The starting design was a 64-residue minibinder that lay with its beta strands against helices and loops of its target, a SUF system NifU family Fe-S cluster assembly protein from Magnetococcales. All structures and binding effects described here were computed, and none was measured.

Target sequence: MKIDRELYEEMILDHNRRPVHYMQIPRDANHHACGFNPLCGDEFTIHLRIEDGVIREAGFEGVGCAVSVASTSMMIESLEGLHMDEAEARFRRMTAFLHGDSAISDEEIQNLGKLQVLGGVLDFPDRIKCANLAWFILHAALKKDDNTVCTE

Starting binder: QELNLDDYDIEILSEMPLRNGKVLYDVILRDKETGERYAASLIFDSKTGELVDYMIKFRLRERR

Structure prediction before any mutation:
């Protein structure tokens, strides 16, 4: 399915003007991970408070291009209330979608809901890594216990 | 408050073409007087070269 370019641009700009939970680190965050994309100079840390397997709060900090900020903002917006297993499944589905993987079905794409708009990045291949970064950081953060690791 | 680009050294990190002849640049702005750095997006009209909008996203903190 081709994403309307106007909708894609609107999403990018909206999420850069008001990024969801940007520089808002949950007080009792117990999972985090940092990631870096050298192509755009993107560097983000994602913080989660997970209780009983459910993501109660999420926030992020760092610097990045408009695409990576918007992708991270949309991801953070989608995480509250989600079980870790559902977040992991969303990571797998989203990264398959952004790789243009023909194995992902139309039904699986529909299950992404609002996140489908990120598919607009497929018209700009140099930015696909920018859109993916948040999702790989999420994956790393879901595996973290109380110890913290950050790549430089 | 209006942004005066002459006050900053500008490092362009990436660009994204927009509809209607506009382009978005992701930049680091470094204040020439204070040395403070800001992550920002600058939107220009590609025909006139004029800055038509901007977003200051955050002040960068010192690493290590």
């Amino acid at each position: 399915m081709k994403i309307d370019r106007e909708l894609y641009e609107e999403m990018i700009l909206d999420h850069n003007r008001r990024p969801v939970h940007y520089m808002q680190i949950p007080r009792d965050a117990n999972h985090h991970a940092c990631g870096f994309n050298p192509l755009c100079g993107d560097e983000f840390t994602i913080h989660l408070r997970i209780e009983d397997g459910v993501i109660r709060e999420a926030g992020f900090e760092g610097v990045g291009c408009a695409v990576s900020v918007a992708s991270t903002s949309m991801m953070i917006e989608s995480l509250e209330g989600l079980h870790m297993d559902e977040a992991e499944a969303r990571f797998r589905r989203m990264t398959a979608f952004l790789h243009g993987d023909s194995a992902i079905s139309d039904e699986e794409i529909q299950n992404l809901g609002k996140l489908q708009v990120l598919g607009g990045v497929l018209d700009f291949p140099d930015r696909i890594k920018c859109a993916n970064l948040a999702w790989f950081i999420l994956h790393a953060a879901l595996k973290k216990d109380d110890n913290t690791v950050c790549t430089e | 408050q209006e942004l005066n680009l002459d006050d900053y050294d500008i490092e362009i990190l990436s660009e994204m073409p927009l509809r209607n002849g506009k382009v978005l640049y992701d930049v680091i702005l470094r204040d020439k007087e204070t040395g403070e750095r800001y992550a920002a997006s600058l939107i220009f009209d590609s025909k006139t070269g004029e800055l038509v909008d901007y977003m200051i996203k955050f002040r960068l903190r010192e690493r290590r």

The binder's first strand ran along the target's Arg5, Glu6, Glu9, Ile12 and Arg127, while its second met Cys65 and Ala66. Its fourth strand faced the target's Asn16, Arg17 and Tyr22, with binder Asp53 forming a salt bridge to Arg17. In the following loop, binder Leu60 rested on target Val63. Each step applied a pair of swaps to the incumbent, the best design up to that point.

## Step 1: Ile43Met/Arg63His

Binder Ile43, on the third strand, only grazed target Leu13, and loop residue Arg63 had no lasting contact. If Ile43Met/Arg63His was introduced, binding was predicted to weaken. Met43 and binder Leu24 both now lay against target Leu13, while His63 found no partner. The added packing did not explain the loss.

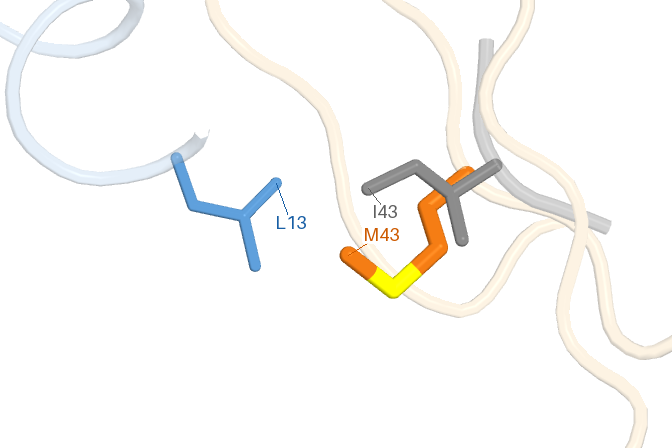
Ile43Met beside target Leu13, with the old side chain in gray, the new one in orange and the target in blue. These views use one predicted model apiece and draw its polar contacts as dashes; the description keeps to bonds found in a majority of the models.

## Step 2: Leu18Lys/Phe58Tyr

Binder Leu18, on the first strand, leaned on target Glu9, and Phe58, on the fourth, met target Tyr22. Due to Leu18Lys/Phe58Tyr, the modelled interaction was severely undermined. No reliable bound arrangement emerged. Lysine might seem a natural partner for glutamate, but leucine's branched, nonpolar shape may have mattered more, or the added hydroxyl at 58 may have fitted poorly.

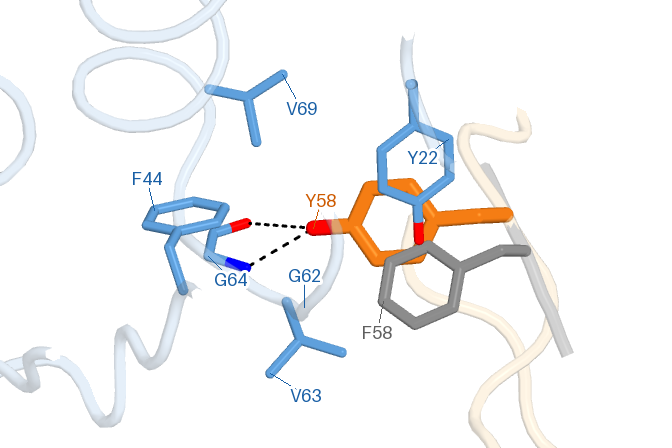
Phe58Tyr, with target Tyr22, Val63 and Val69 nearby.

## Step 3: Leu18Glu/Ala39Ile

Binder Leu18 again gave up its place against target Glu9, this time alongside third-strand Ala39, which just brushed target Val63. Introduced into this binder, Leu18Glu/Ala39Ile was a large predicted setback. The binder's position became uncertain. Repulsion between Glu18 and target Glu9 was a plausible cause, leaving the effect of isoleucine unknown.

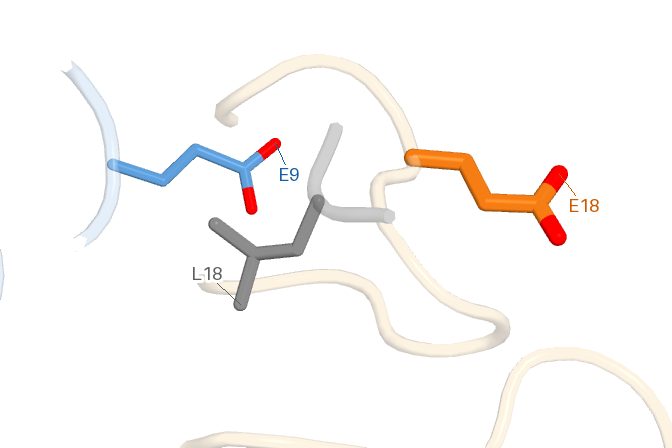
Leu18Glu near target Glu9, with the variant overlaid on the earlier design's pose.

## Step 4: Asp26Thr/Phe58Ile

On the second strand, binder Asp26 nestled against target Cys65 and Ala66 and hydrogen-bonded to the Ala66 backbone; Phe58 touched target Tyr22. With Asp26Thr/Phe58Ile, binding was expected to weaken sharply. The complex could not be modelled with confidence. A carboxylate is well suited to accepting a backbone hydrogen bond, which threonine may have failed to reproduce, and isoleucine lacked a ring to offer Tyr22.

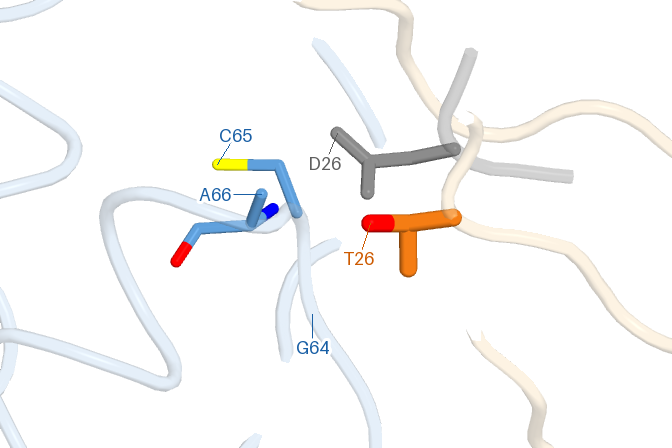
Asp26Thr beside target Gly64, Cys65 and Ala66.

## Step 5: Met55Gln/Arg63His

Binder Met55, on the fourth strand, lay across target Asn16 and Arg17, while Arg63 had no regular partner. Owing to Met55Gln/Arg63His, the computed interaction was badly undermined. No dependable pose remained. His63 had been compatible with a pose in step 1, so suspicion fell on Gln55, whose polar amide may have been a poor substitute for methionine's greasy tip.

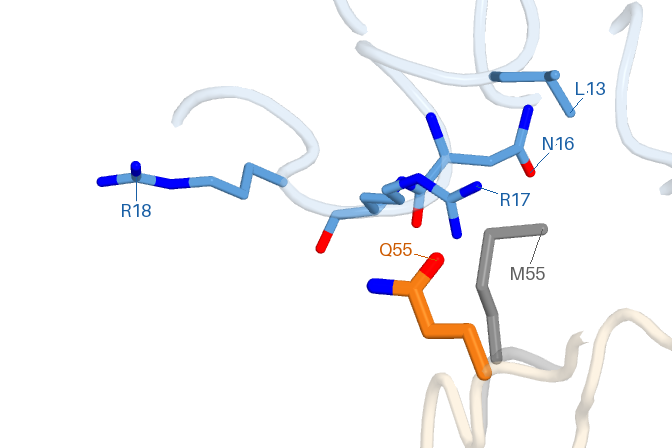
Met55Gln near target Leu13, Asn16 and Arg17, superimposed on the earlier design's pose.

## Step 6: Lys57Thr/Phe58Leu

Binder Lys57 hydrogen-bonded to target Asn16, and its neighbour Phe58 rested on target Tyr22. In this binder, Lys57Thr/Phe58Leu was a major setback for predicted binding. The binder found no clear seat. Threonine was probably too short to replace lysine's bond, and leucine offered less reach than phenylalanine; either could have loosened the fourth strand.

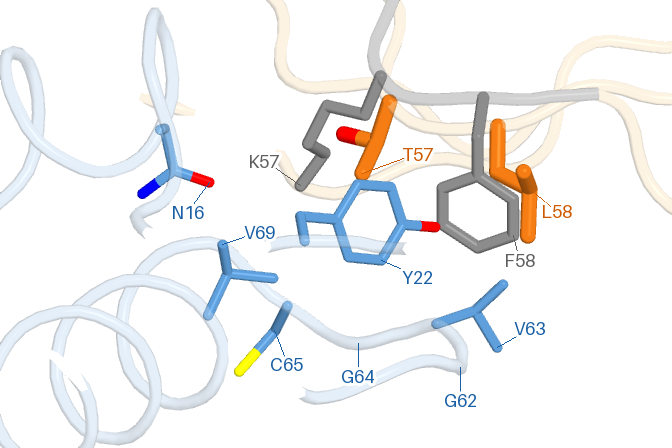
Lys57Thr/Phe58Leu, with target Asn16, Tyr22 and Val63.

## Step 7: Leu18Arg/Lys57Arg

Arginines replaced binder Leu18, which touched target Glu9, and Lys57, which bonded to target Asn16. If Leu18Arg/Lys57Arg was introduced, binding was predicted to weaken. The decline was smaller than in the other Leu18 steps so far, but the pose was still unreliable. Keeping the charge at 57 did not protect the pair, perhaps because arginine's broad head fitted poorly at one or both sites.

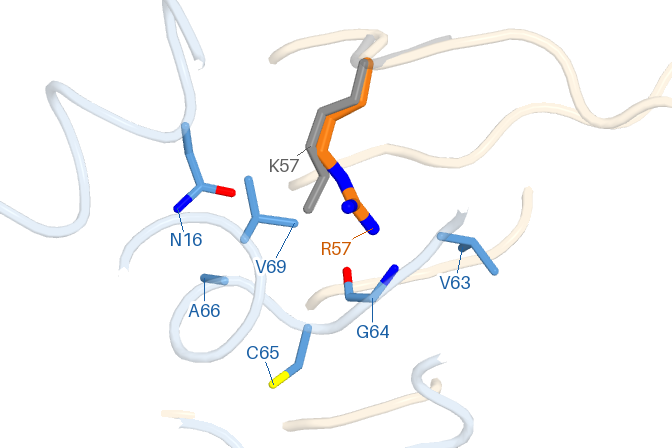
Lys57Arg near target Asn16, Ala66 and Val69, placed on the earlier design's pose.

## Step 8: Ser14Ala/Leu18Val

On the first strand, binder Ser14 skimmed target Cys65 and Arg127, and Leu18 lay on target Glu9. Due to Ser14Ala/Leu18Val, the modelled interaction was greatly undermined. No convincing complex formed. Valine kept position 18 nonpolar but shortened it, suggesting that reach mattered, although losing the serine hydroxyl could also have contributed.

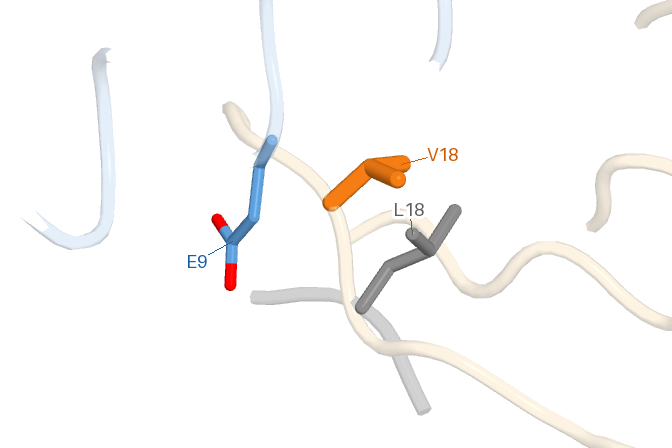
Leu18Val beside target Glu9.

## Step 9: Glu33Arg/Ala39Val

Binder Glu33 sat in a loop without a steady target partner, and Ala39 scarcely reached target Val63. Introduced into this binder, Glu33Arg/Ala39Val was a large improvement for predicted binding, and it became the incumbent.

Val39 now packed against target Val63, while Arg33 made no lasting contact. Elsewhere, binder Met55 gained packing with target Leu13, and Lys57 with target Asn16 and Pro19. Valine suits a beta strand, and its extra methyl groups plausibly filled a nonpolar gap and settled the sheet. The charge reversal at 33 could also have helped, since neither swap was tested alone.

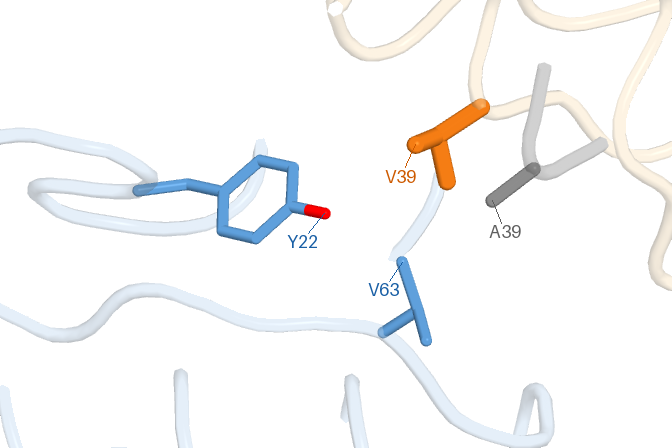
Ala39Val with target Val63 and Tyr22.

## Step 10: Glu15Leu/Lys57Glu

Binder Glu15 bonded through its backbone to target Arg127. In the new incumbent, Lys57 bonded to target Asn16 and lay against Asn16, Pro19 and Tyr22. With Glu15Leu/Lys57Glu, binding was expected to weaken greatly. The pose could no longer be trusted. Glutamate at 57 lacked lysine's length and hydrogen-bond donor, while leucine at 15 removed a negative charge near an arginine.

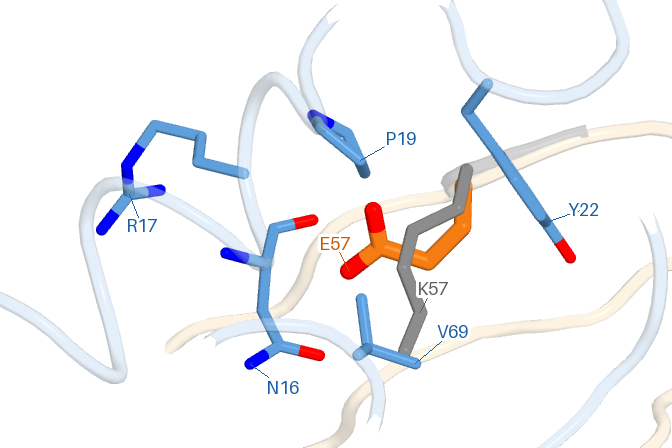
Lys57Glu near target Asn16, Pro19 and Tyr22, overlaid on the earlier design's pose.

## Step 11: Val39Lys/Lys57Pro

Binder Val39 sat against target Val63, and Lys57 spanned target Asn16, Pro19 and Tyr22. Because of Val39Lys/Lys57Pro, the computed interaction was strongly undermined. The binder shifted, and Lys39 hydrogen-bonded to the backbone of target Gly64. Pro57 only grazed target Asn16 and Tyr22, and binder Phe58 lost the contact with target Met23 that it had in the incumbent. The new bond apparently could not repay the lost packing, and proline may also have distorted the strand.

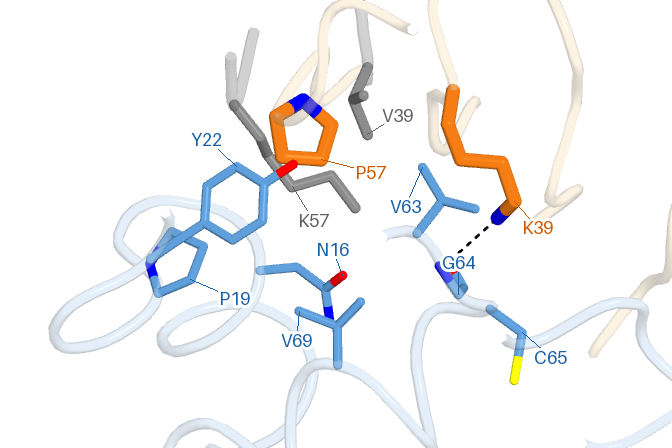
Lys57Pro and Val39Lys, with target Asn16, Tyr22, Val63 and Gly64.

## Step 12: Asp26Trp/Phe58Met

Binder Asp26 held the backbone of target Ala66, and Phe58 covered target Tyr22 and Met23. In this binder, Asp26Trp/Phe58Met was a severe predicted setback. The binder had no well-defined placement. Tryptophan removed the carboxylate and probably crowded the site, while methionine traded a rigid ring for a flexible chain.

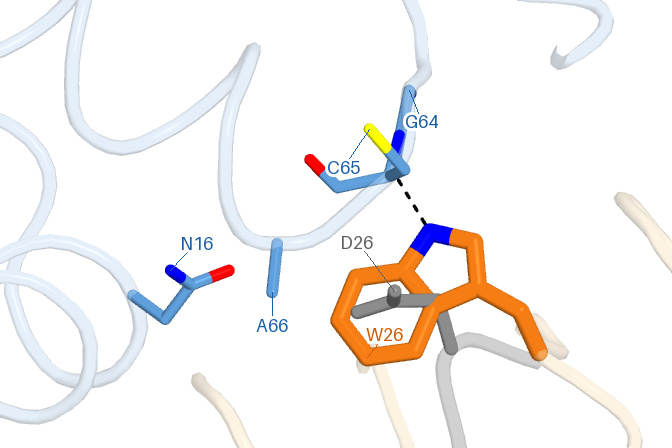
Asp26Trp beside target Gly64, Cys65 and Ala66.

## Step 13: Glu15Lys/Met16Gln

On the first strand, binder Glu15 made its backbone bond to target Arg127, and Met16 rested on target Ile12. If Glu15Lys/Met16Gln was introduced, binding was predicted to fall steeply. No credible pose was found. Lysine may have been repelled by Arg127, and glutamine presumably made a poor cover for nonpolar Ile12.

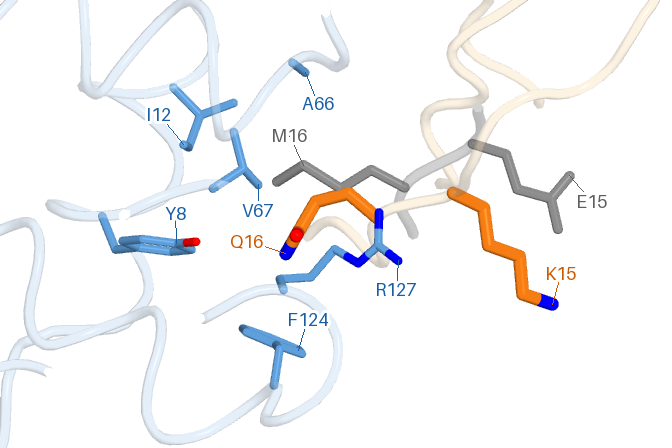
Met16Gln and Glu15Lys, with target Ile12, Val67 and Arg127.

## Step 14: Glu15Ser/Phe58Lys

Binder Glu15, bonded to target Arg127, was exchanged together with Phe58, which lay on target Tyr22 and Met23. Due to Glu15Ser/Phe58Lys, the modelled interaction was undermined. Nevertheless, Ser15 kept the backbone bond, Lys58 touched both of phenylalanine's partners, and binder Met16 gained target Val67.

The bond at 15 thus did not require glutamate, nor did the pose require a ring at 58, so the partner swaps may have caused much of the earlier damage. The contacts left this loss unexplained, though lysine may have packed less snugly.

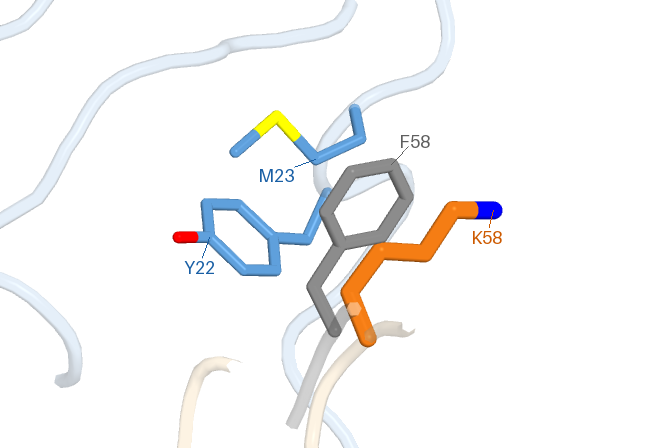
Phe58Lys against target Tyr22 and Met23.

## Step 15: Met16Asp/Arg19Lys

Binder Met16 covered target Ile12. Further along the strand, Arg19 lay against target Arg5, Glu6 and Glu9, bonding to Glu9 through its backbone. Introduced into this binder, Met16Asp/Arg19Lys was a large setback for computed binding. The docking became ambiguous. Burying aspartate against isoleucine seemed the likelier problem, since lysine preserved the charge at 19, but the two effects could not be separated.

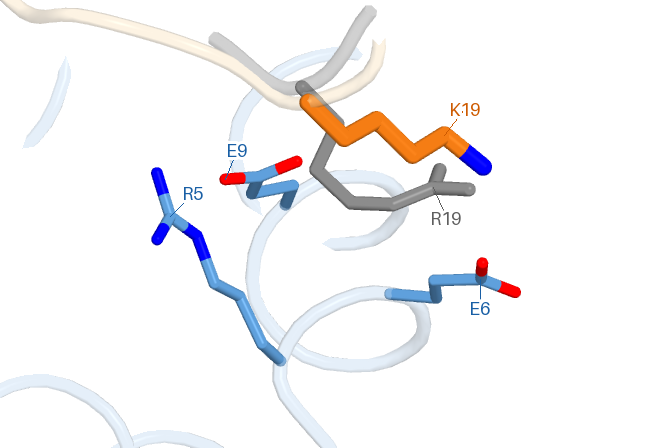
Arg19Lys near target Arg5, Glu6 and Glu9.

## Step 16: Leu18Tyr/Asp26Met

Binder Leu18 touched target Glu9, and Asp26 fitted against target Cys65 and Ala66. With Leu18Tyr/Asp26Met, binding was expected to weaken drastically. The model gave no trustworthy arrangement. Methionine, like threonine and tryptophan before it, lacked the carboxylate that had bonded to the target backbone, and tyrosine may have been too bulky at 18.

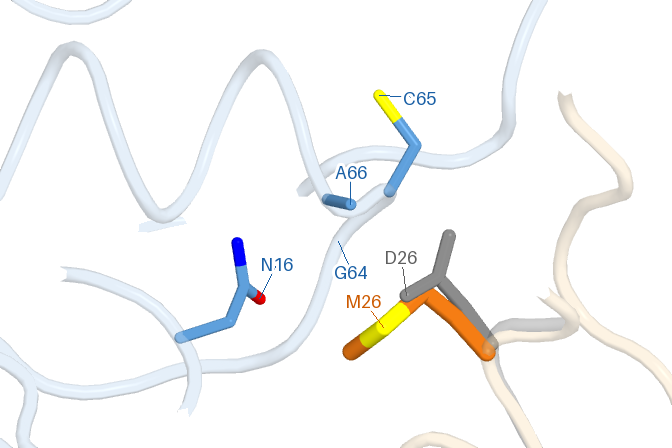
Asp26Met near target Cys65 and Ala66, superimposed on the earlier design's pose.

## Step 17: Met16Gly/Met55Lys

Binder Met16 rested on target Ile12, and Met55 stretched across target Leu13, Asn16 and Arg17. Owing to Met16Gly/Met55Lys, the predicted interaction was heavily undermined. The binder lacked a definite position. Glycine removed a packing side chain and may have loosened the strand, while lysine brought a charge to nonpolar Leu13 and positive Arg17.

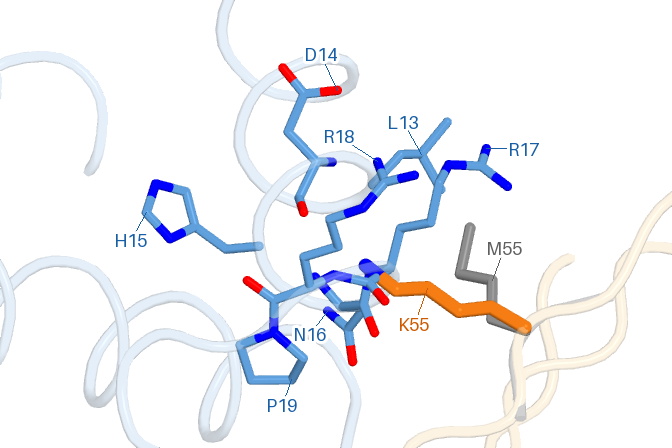
Met55Lys near target Leu13, Asn16 and Arg17, placed on the earlier design's pose.

## Step 18: Leu13Arg/Leu60Phe

The binder's Leu13, on the first strand, just brushed target Cys40, and loop residue Leu60 no longer had a steady contact. Introduced into this binder, Leu13Arg/Leu60Phe was an improvement for predicted binding, and it became the incumbent. Arg13 lightly touched target Cys40, Gly41 and Val63, while Phe60 had no persistent partner. Such faint contacts did not account for the gain, and neither swap could be credited alone.

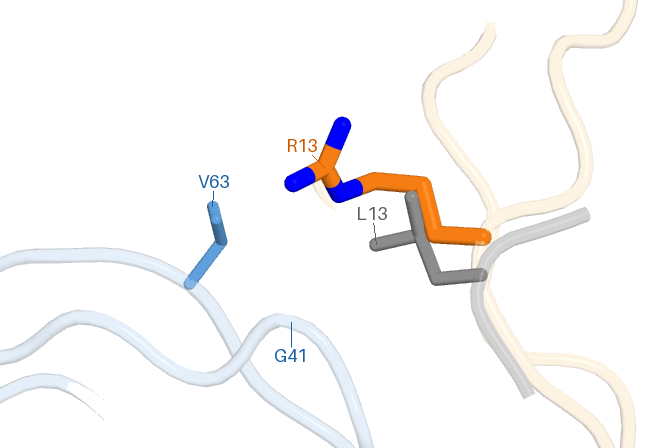
Leu13Arg near target Gly41 and Val63.

## The resulting design

The best design carried Leu13Arg/Glu33Arg/Ala39Val/Leu60Phe. It was predicted to bind far better than the start, with a confidently modelled interface.

Final binder: QELNLDDYDIEIRSEMPLRNGKVLYDVILRDKRTGERYVASLIFDSKTGELVDYMIKFRFRERR

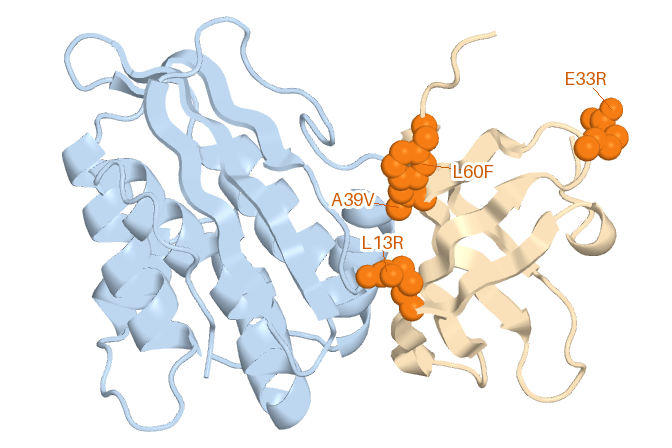
The final complex, with the target in pale blue, the binder in pale orange and side chains that differ from the start as orange spheres.

## What the target wanted

On the binder's first strand, the predictions favored nonpolar Met16 against target Ile12 and Val67, and Leu18 against target Glu9 and Leu13. Binder Arg19 formed a salt bridge with target Glu9 in the final design, and Glu15 supplied a backbone bond to target Arg127. In the middle of the sheet, they favored small, acidic Asp26 at the target's Ala66 backbone, Leu24 against Ala66, and compact, nonpolar Val39 against target Val63.

On the fourth strand, the favored set was acidic Asp53 for target Arg17, flexible, nonpolar Met55 across target Leu13, Asn16 and Arg17, long Lys57 for target Asn16, Pro19 and Tyr22, and Phe58 for target Tyr22 and Met23. Binder Leu24 and Asp53 were never varied.

The predictions argued against polar residues or glycine at binder position 16, polar residues at 55, proline in the fourth strand, and replacing Leu18, Asp26 or Lys57. Because all swaps came in pairs, these preferences remained inferences. Both predicted gains left the established contact residues in place and changed positions that had touched the target lightly or not at all.